Substitutions in a minibinder directed at BamMC406_1480

The target is BamMC406_1480, a UPF0303 protein from Burkholderia ambifaria. Its modelled binding site is formed mainly by helices and loops and mixes charged, polar and nonpolar groups.

Target sequence: MDIAHDLQSIGAQEQALVFPHFDPARAWALGNRMHALATARGHAIAIDIVTFGQPLFYAALAGATPDNADWVRRKRNVVAHFRRSSYAIGLRMQQAGASLADKHGLPLSDYSPHGGSFPLTVAGAGVIGSITASGLPQRADHEFVVEALCAELGQDYAALALARS

Starting minibinder, 76 residues: SLSRAEAERLRRRREEARARLLRMLSEARGDEARAERITRLLAAFDFLREQIVRALRGEASPETIEEFEFYVSFIE

Co-folded model of the target and the binder:
Amino acid sequence: MDIAHDLQSIGAQEQALVFPHFDPARAWALGNRMHALATARGHAIAIDIVTFGQPLFYAALAGATPDNADWVRRKRNVVAHFRRSSYAIGLRMQQAGASLADKHGLPLSDYSPHGGSFPLTVAGAGVIGSITASGLPQRADHEFVVEALCAELGQDYAALALARS
Amino acid sequence: SLSRAEAERLRRRREEARARLLRMLSEARGDEARAERITRLLAAFDFLREQIVRALRGEASPETIEEFEFYVSFIE
């Protein structure tokens, strides 16, 4: 698929999927929505919601692998550093032909620019955390989070989804 | 999780990629920027060795294949 087109679509997702307010009760509601959606689809994933290093929700569904927690950590570190989705950063690195270590001095052991972590953005406050899924192919991890956010925020996922290949 | 066959394929491919990178490093004498980039890729494939060990134990997410391919794409 066209990297430039995907980057434009992800930019639109990030601009549209903004919370008017966010707190631990909202994180619990979003986390349970994500868990219910993953359960209904049989996804063997881990789900993570954090704000500025504060854990607000974590669940590992049946079939998730032991390393999913490390994947979650490495993906969300990309969002914390760049304030952009981890999939967008990975696509930018592929487009540039350079790794995060090359361009930014960020080690693979702590940063994975791999789809599945999405900026938690609050109107008037900016990016305050991340929402992460791990366990599917990276495009599917990314889109799972976006779809859940669309449902939580009343946005049309069909309009915001990445192009099907 | 990755199958054992998939994990063994990644192990062989990592060994091949590392060997290629070492040859490229020897060819990059006098080009310090290129040599530094190759050295960082070697470090990435050293990290990926540990991920492949997890995969051989049945403990790794399928995402490991995509991470491996991501770093392969920077060889050249």
């Amino acid at each position: 698929m066209d990297i430039a087109h995907d980057l434009q679509s992800i930019g639109a997702q990030e601009q549209a999927l903004v919370f008017p307010h966010f707190d631990p009760a909202r994180a619990w509601a979003l986390g349970n929505r994500m868990h219910a959606l993953a359960t209904a689809r049989g996804h063997a994933i881990a789900i993570d919601i954090v704000t500025f290093g504060q854990p607000l929700f974590y669940a590992a569904l049946a079939g998730a692998t032991p390393d999913n927690a490390d994947w979650v950590r490495r993906k969300r570190n990309v969002v914390a550093h760049f304030r952009r989705s981890s999939y967008a950063i990975g696509l930018r690195m592929q487009q540039a032909g350079a790794s995060l270590a090359d361009k930014h001095g960020l080690p693979l052991s702590d940063y994975s620019p791999h789809g599945g972590s999405f900026p938690l953005t609050v109107a008037g406050a900016g990016v305050i955390g991340s929402i992460t899924a791990s366990g599917l192919p990276q495009r599917a991890d990314h889109e799972f989070v976006v779809e859940a956010l669309c449902a939580e925020l009343g946005q049309d996922y069909a309009a915001l989804a990445l192009a099907r290949s | 999780s990755l199958s054992r066959a998939e994990a063994e394929r990644l192990r062989r491919r990592r060994e091949e990629a590392r060997a290629r990178l070492l040859r490229m490093l020897s060819e990059a004498r006098g080009d310090e920027a290129r040599a530094e980039r190759i050295t960082r890729l070697l470090a990435a494939f050293d990290f990926l060795r540990e991920q492949i060990v997890r995969a051989l134990r049945g403990e790794a997410s399928p995402e490991t294949i995509e991470e491996f391919e991501f770093y392969v794409s920077f060889i050249e």

The binder meets the site with its second and third helices and the loop between them. All structures and effects on binding are computational predictions, not measurements. Each trial alters the working design, meaning the best so far, and residues belong to the binder unless assigned to the target.

The first trial puts leucine in place of Phe47, isoleucine in place of Glu66 and methionine in place of Glu67, and scores far below the starting design. Originally, Phe47 in the second helix lies against target Arg74, Leu108 and Ser109. In the third helix, Glu66 hydrogen-bonds to target His114 and Gln138, while Glu67 forms a salt bridge with target Arg74. The variant cannot be placed reliably on the target, and no single substitution can be blamed.

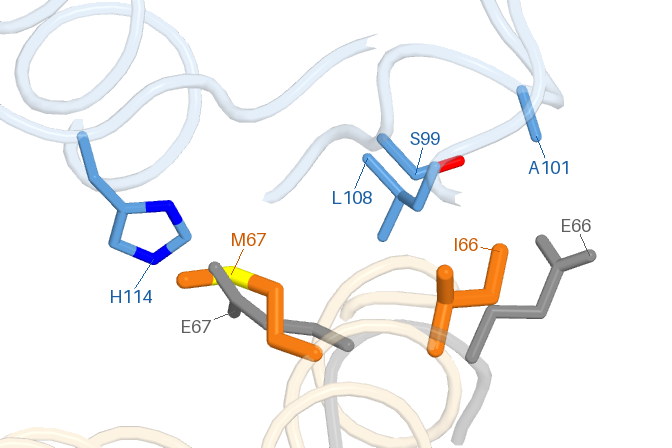
Glu66Ile and Glu67Met near target Ser99, Ala101, Leu108 and His114, with the old binder overlaid on the new pose, old side chains gray, new ones orange and target residues blue. These views use one predicted model apiece and draw its polar contacts as dashes; the discussion ignores those that don't recur across predictions.

Serine in place of Glu67 is expected to reduce affinity. The serine still touches target Trp71 and hydrogen-bonds to target His114, but gives up the salt bridge to target Arg74, a hydrogen bond to target Ser112 and contact with target Leu108. Both the reach and the charge of glutamate probably matter.

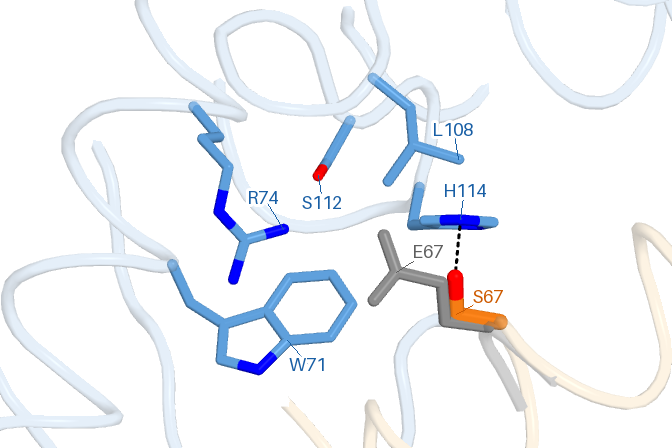
Glu67Ser with target Trp71, Arg74, Leu108, Ser112 and His114.

With glutamate in place of Phe47, the design is predicted to bind much worse. The glutamate hydrogen-bonds to the backbone of target Leu108 and Ser109, but packing against target Arg74 disappears, as does the salt bridge from Arg40 to target Asp102. The new bonds apparently do not repay the cost of exchanging an aromatic ring for a charge that must shed water.

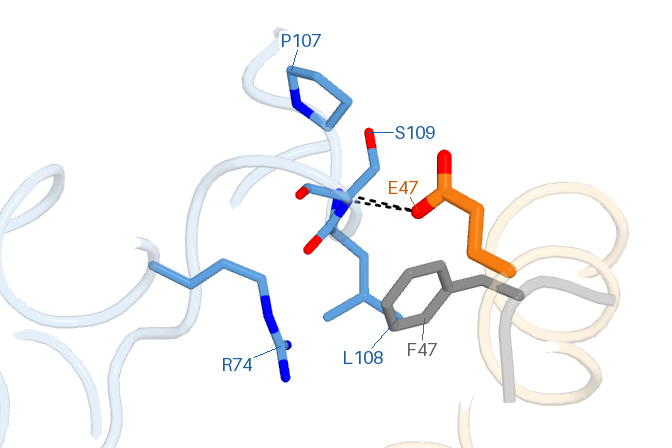
Phe47Glu with target Arg74, Pro107, Leu108 and Ser109.

Tyrosine in place of Glu66 scores far below the working design. The ring rests against target His114 and Pro137, but loses the hydrogen bonds to that histidine and to the backbone of target Gln138. This spot seems to suit a carboxylate, which readily accepts hydrogen bonds, better than a bulky ring.

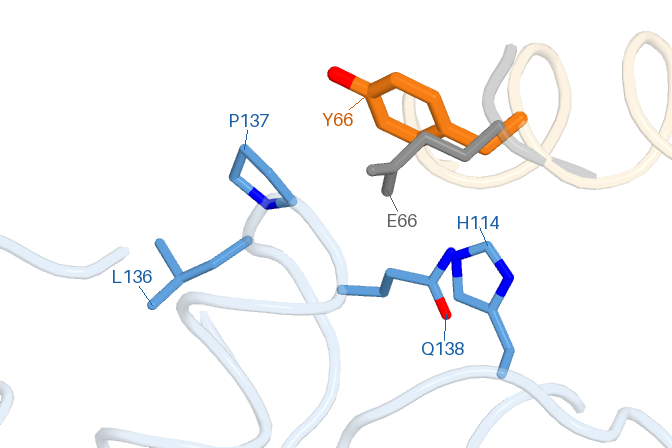
Glu66Tyr with target His114, Leu136, Pro137 and Gln138.

Glutamine in place of Ala60, in the connecting loop, is expected to give a weaker binder. Both side chains only graze the target, but neighbouring Ser61 loses its backbone hydrogen bonds to target Thr65 and Asp67. A shifted loop may be responsible, although other polar contacts form nearby.

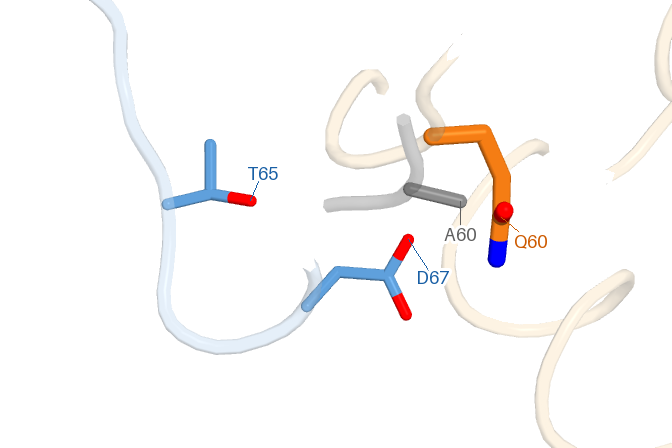
Ala60Gln beside target Thr65 and Asp67.

Together, glutamate in place of Arg9, leucine in place of Phe74 and aspartate in place of Glu76 are expected to enhance affinity. Leu74, in the third helix, keeps the contacts with target Gly97, Ala98 and Ser99 but no longer reaches target Met93. Positions 9, in the first helix, and 76, at the chain end, make no lasting contact before or after. Elsewhere, Arg54 gains a salt bridge to target Asp67. Leucine may fit the target loop more easily, but its effect is not isolated. All three substitutions enter the working design.

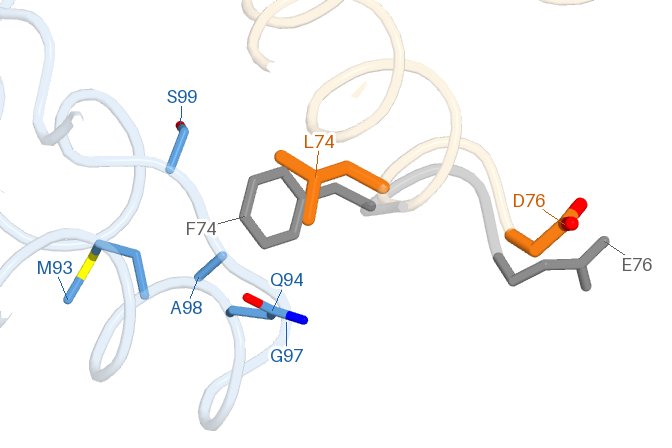
Phe74Leu and Glu76Asp with target Met93, Gln94, Gly97, Ala98 and Ser99.

A variant with leucine in place of Ser61, leucine in place of Glu63 and methionine in place of Tyr71 is predicted to bind much worse. In the working design, Glu63 in the third helix forms a salt bridge with target Lys75 and hydrogen-bonds to target Ser134 and Gly135, while Tyr71 rests on target Ser99 and Leu108. Removing polar anchors is a plausible cause, but the variant's position is too uncertain to define new contacts.

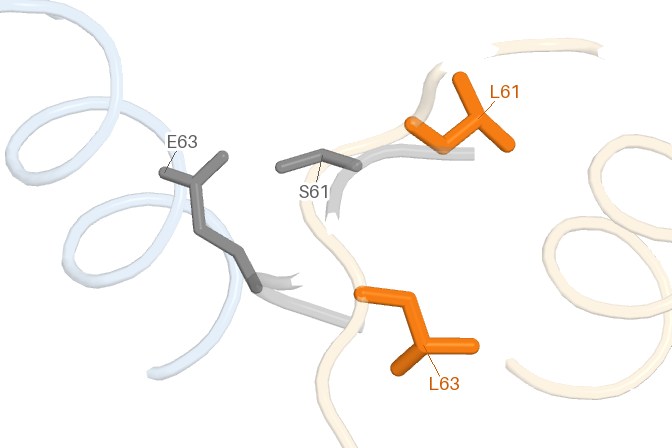
Glu63Leu and Ser61Leu, with the old binder overlaid on the new pose and no target residue near enough to draw.

Histidine in place of Arg37, in the second helix, leaves predicted affinity about unchanged. The histidine hydrogen-bonds to target Asp102, which the arginine only brushes, but Arg54 loses its salt bridge to target Asp67. These effects may cancel, and Arg37 stays.

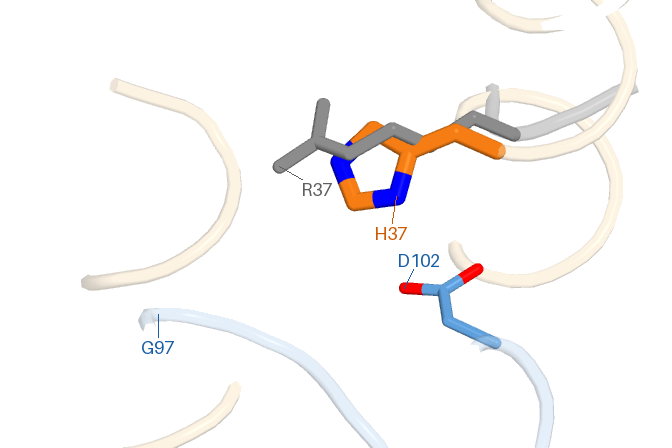
Arg37His with target Gly97 and Asp102.

Threonine in place of Glu63 scores below the working design. It stays against target Trp71 and His114 and bonds to the backbone of target Leu136, but loses the links to target Lys75, Ser134 and Gly135. These appear to be worth more than any relief from repulsion by nearby target Asp141.

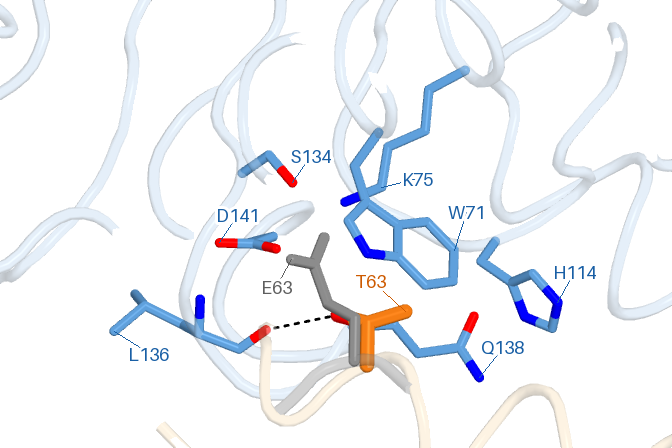
Glu63Thr among target Trp71, Lys75, His114, Ser134, Leu136 and Asp141.

Valine in place of Glu66 is expected to reduce affinity sharply. The short nonpolar side chain touches only target His114 and cannot reproduce the glutamate's hydrogen bonds. As with tyrosine, packing alone seems insufficient here.

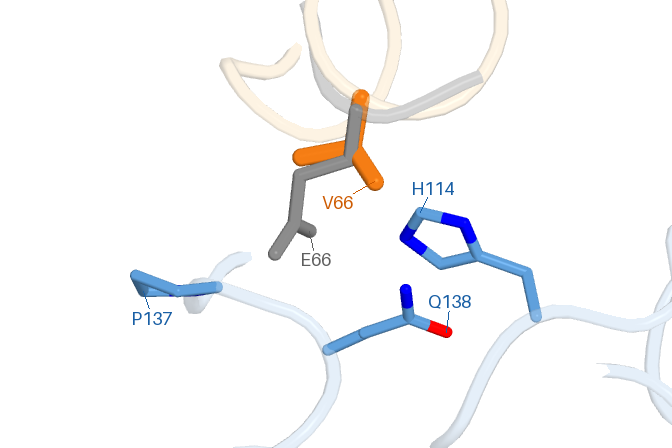
Glu66Val with target His114, Pro137 and Gln138.

Tryptophan in place of Ala44, in the second helix, scores about level with the working design. The ring covers target Leu108, which alanine scarcely reaches, but Phe47 and Glu67 lose contact with that leucine. The added bulk seems merely to redistribute packing and is not kept.

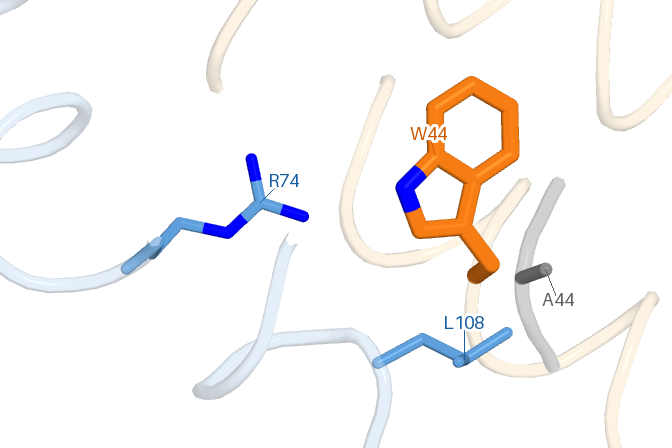
Ala44Trp with target Arg74 and Leu108.

With glutamate in place of Arg11, serine in place of Glu67 and glutamine in place of Leu74, the design is expected to be a much weaker binder. Ser67 again lacks the bonds to target Arg74 and Ser112. Gln74 bonds to the backbone of target Ala98 but leaves target Ser99, and position 11 stays off the interface. The drop exceeds that for serine alone in the starting design, so the other substitutions may contribute.

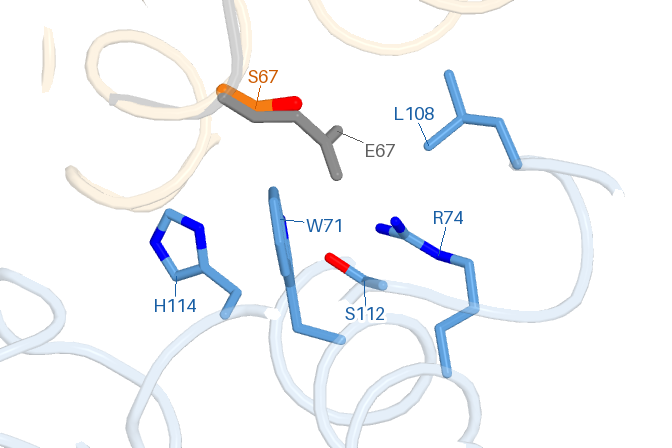
Glu67Ser with target Trp71, Arg74, Leu108, Ser112 and His114.

Arginine in place of Ile65, in the third helix, is predicted to bind slightly better. Neither residue touches the target consistently, so contacts do not explain the gain, though a charged side chain generally suits a surface facing water. Arg65 joins the working design.

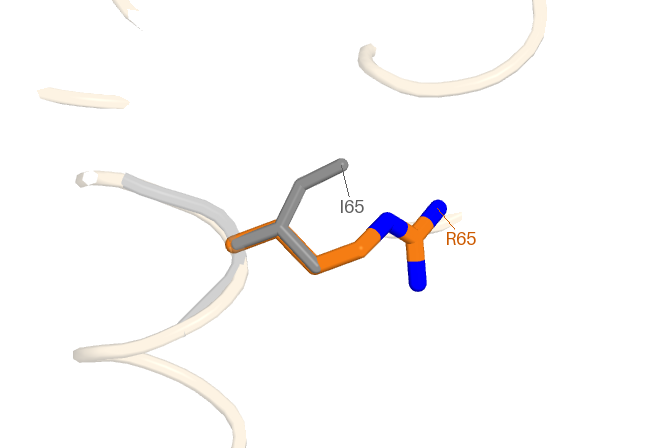
Ile65Arg, with no target residue near enough to draw.

Combining glutamate in place of Arg4, arginine in place of Gln51 and serine in place of Glu67 is expected to reduce affinity. Position 51, in the second helix, trades a hydrogen bond to target Asp67 for salt bridges to target Asp67 and Asp70, but approaches the like charge of target Arg74. Position 4 makes no stable contact. Ser67 once more lacks the glutamate's bonds, which may be enough to account for the decline.

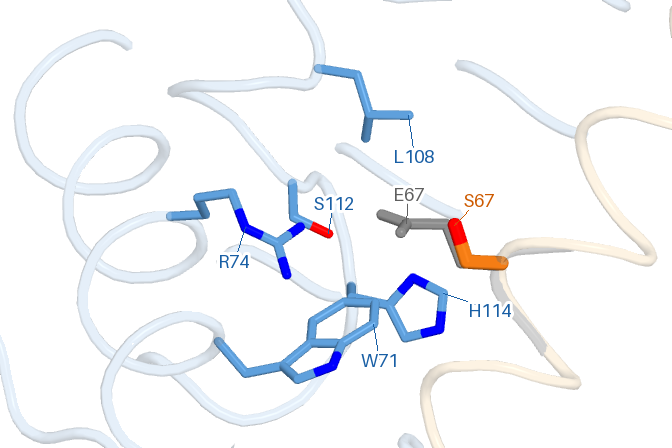
Glu67Ser amid target Trp71, Arg74, Leu108, Ser112 and His114.

Arginine in place of Ala7, glutamate in place of Gln51 and glutamate in place of Pro62 together score far below the working design. Glu51 pairs with target Arg74 and hydrogen-bonds to target Trp71, yet sits close to target Asp67. Position 62, early in the third helix, shifts from target Gly135 and Leu136 to target Pro137, while position 7 remains outside the interface. Arg37 also loses a salt bridge it now makes to target Asp102 in the working design. Repulsion between acids may contribute, but the effects cannot be separated.

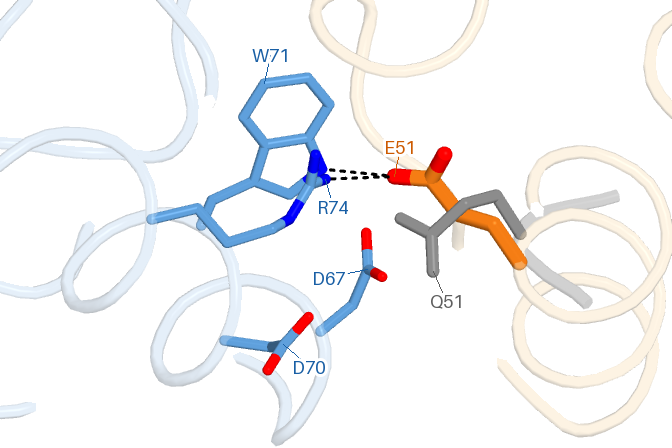
Gln51Glu with target Asp67, Asp70, Trp71 and Arg74.

Leucine in place of Pro62 is expected to give a stronger binder. The leucine only skims target Gly135 and Pro137, so its own packing does not explain the result. Nearby, Glu59 gains contact with target Pro66 and exchanges its bond to target Thr65 for a backbone-to-backbone hydrogen bond with target Asp67, although Arg54 loses its salt bridge. Removing the rigid proline may let the loop settle more favorably, and Leu62 is kept.

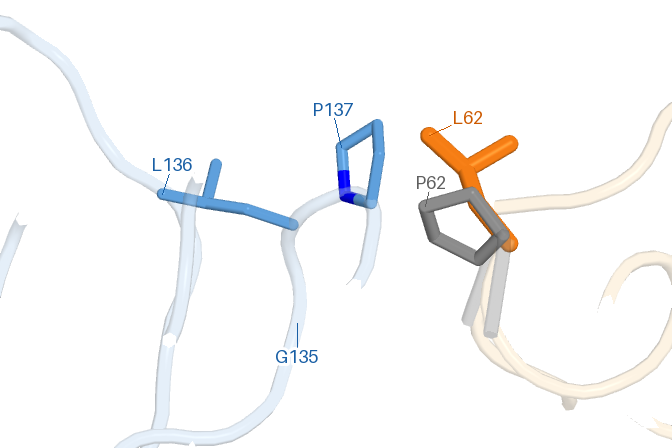
Pro62Leu with target Gly135, Leu136 and Pro137.

The best design overall carries Glu9, Leu62, Arg65, Leu74 and Asp76. It is predicted to bind much better than the starting design, with a confidently modelled interface.

Final sequence: SLSRAEAEELRRRREEARARLLRMLSEARGDEARAERITRLLAAFDFLREQIVRALRGEASLETREEFEFYVSLID

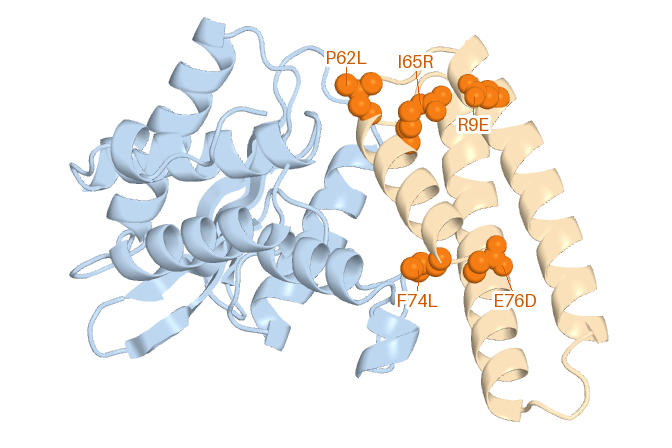
The final complex, with the target pale blue, the binder pale orange and side chains that differ from the start as orange spheres.

The predictions favor glutamates at binder positions 63, 66 and 67, which respectively reach target Lys75 and Ser134, target His114 and Gln138, and target Arg74 and Ser112. Around them, they favor nonpolar packing: phenylalanine at 47 against target Leu108, and leucine, tested only in combination, at 74 against target Gly97 to Ser99. Phe70 and Tyr71 add packing, and Arg37 and Arg40 pair with target Asp102, though histidine serves about equally at 37. Near the connecting loop, alanine is preferred to glutamine at 60 and leucine to proline at 62, and arginine has a slight edge over isoleucine at 65. The predictions argue against short or uncharged replacements for the three glutamates and against an acid at 47, and they show no benefit from added bulk at 44.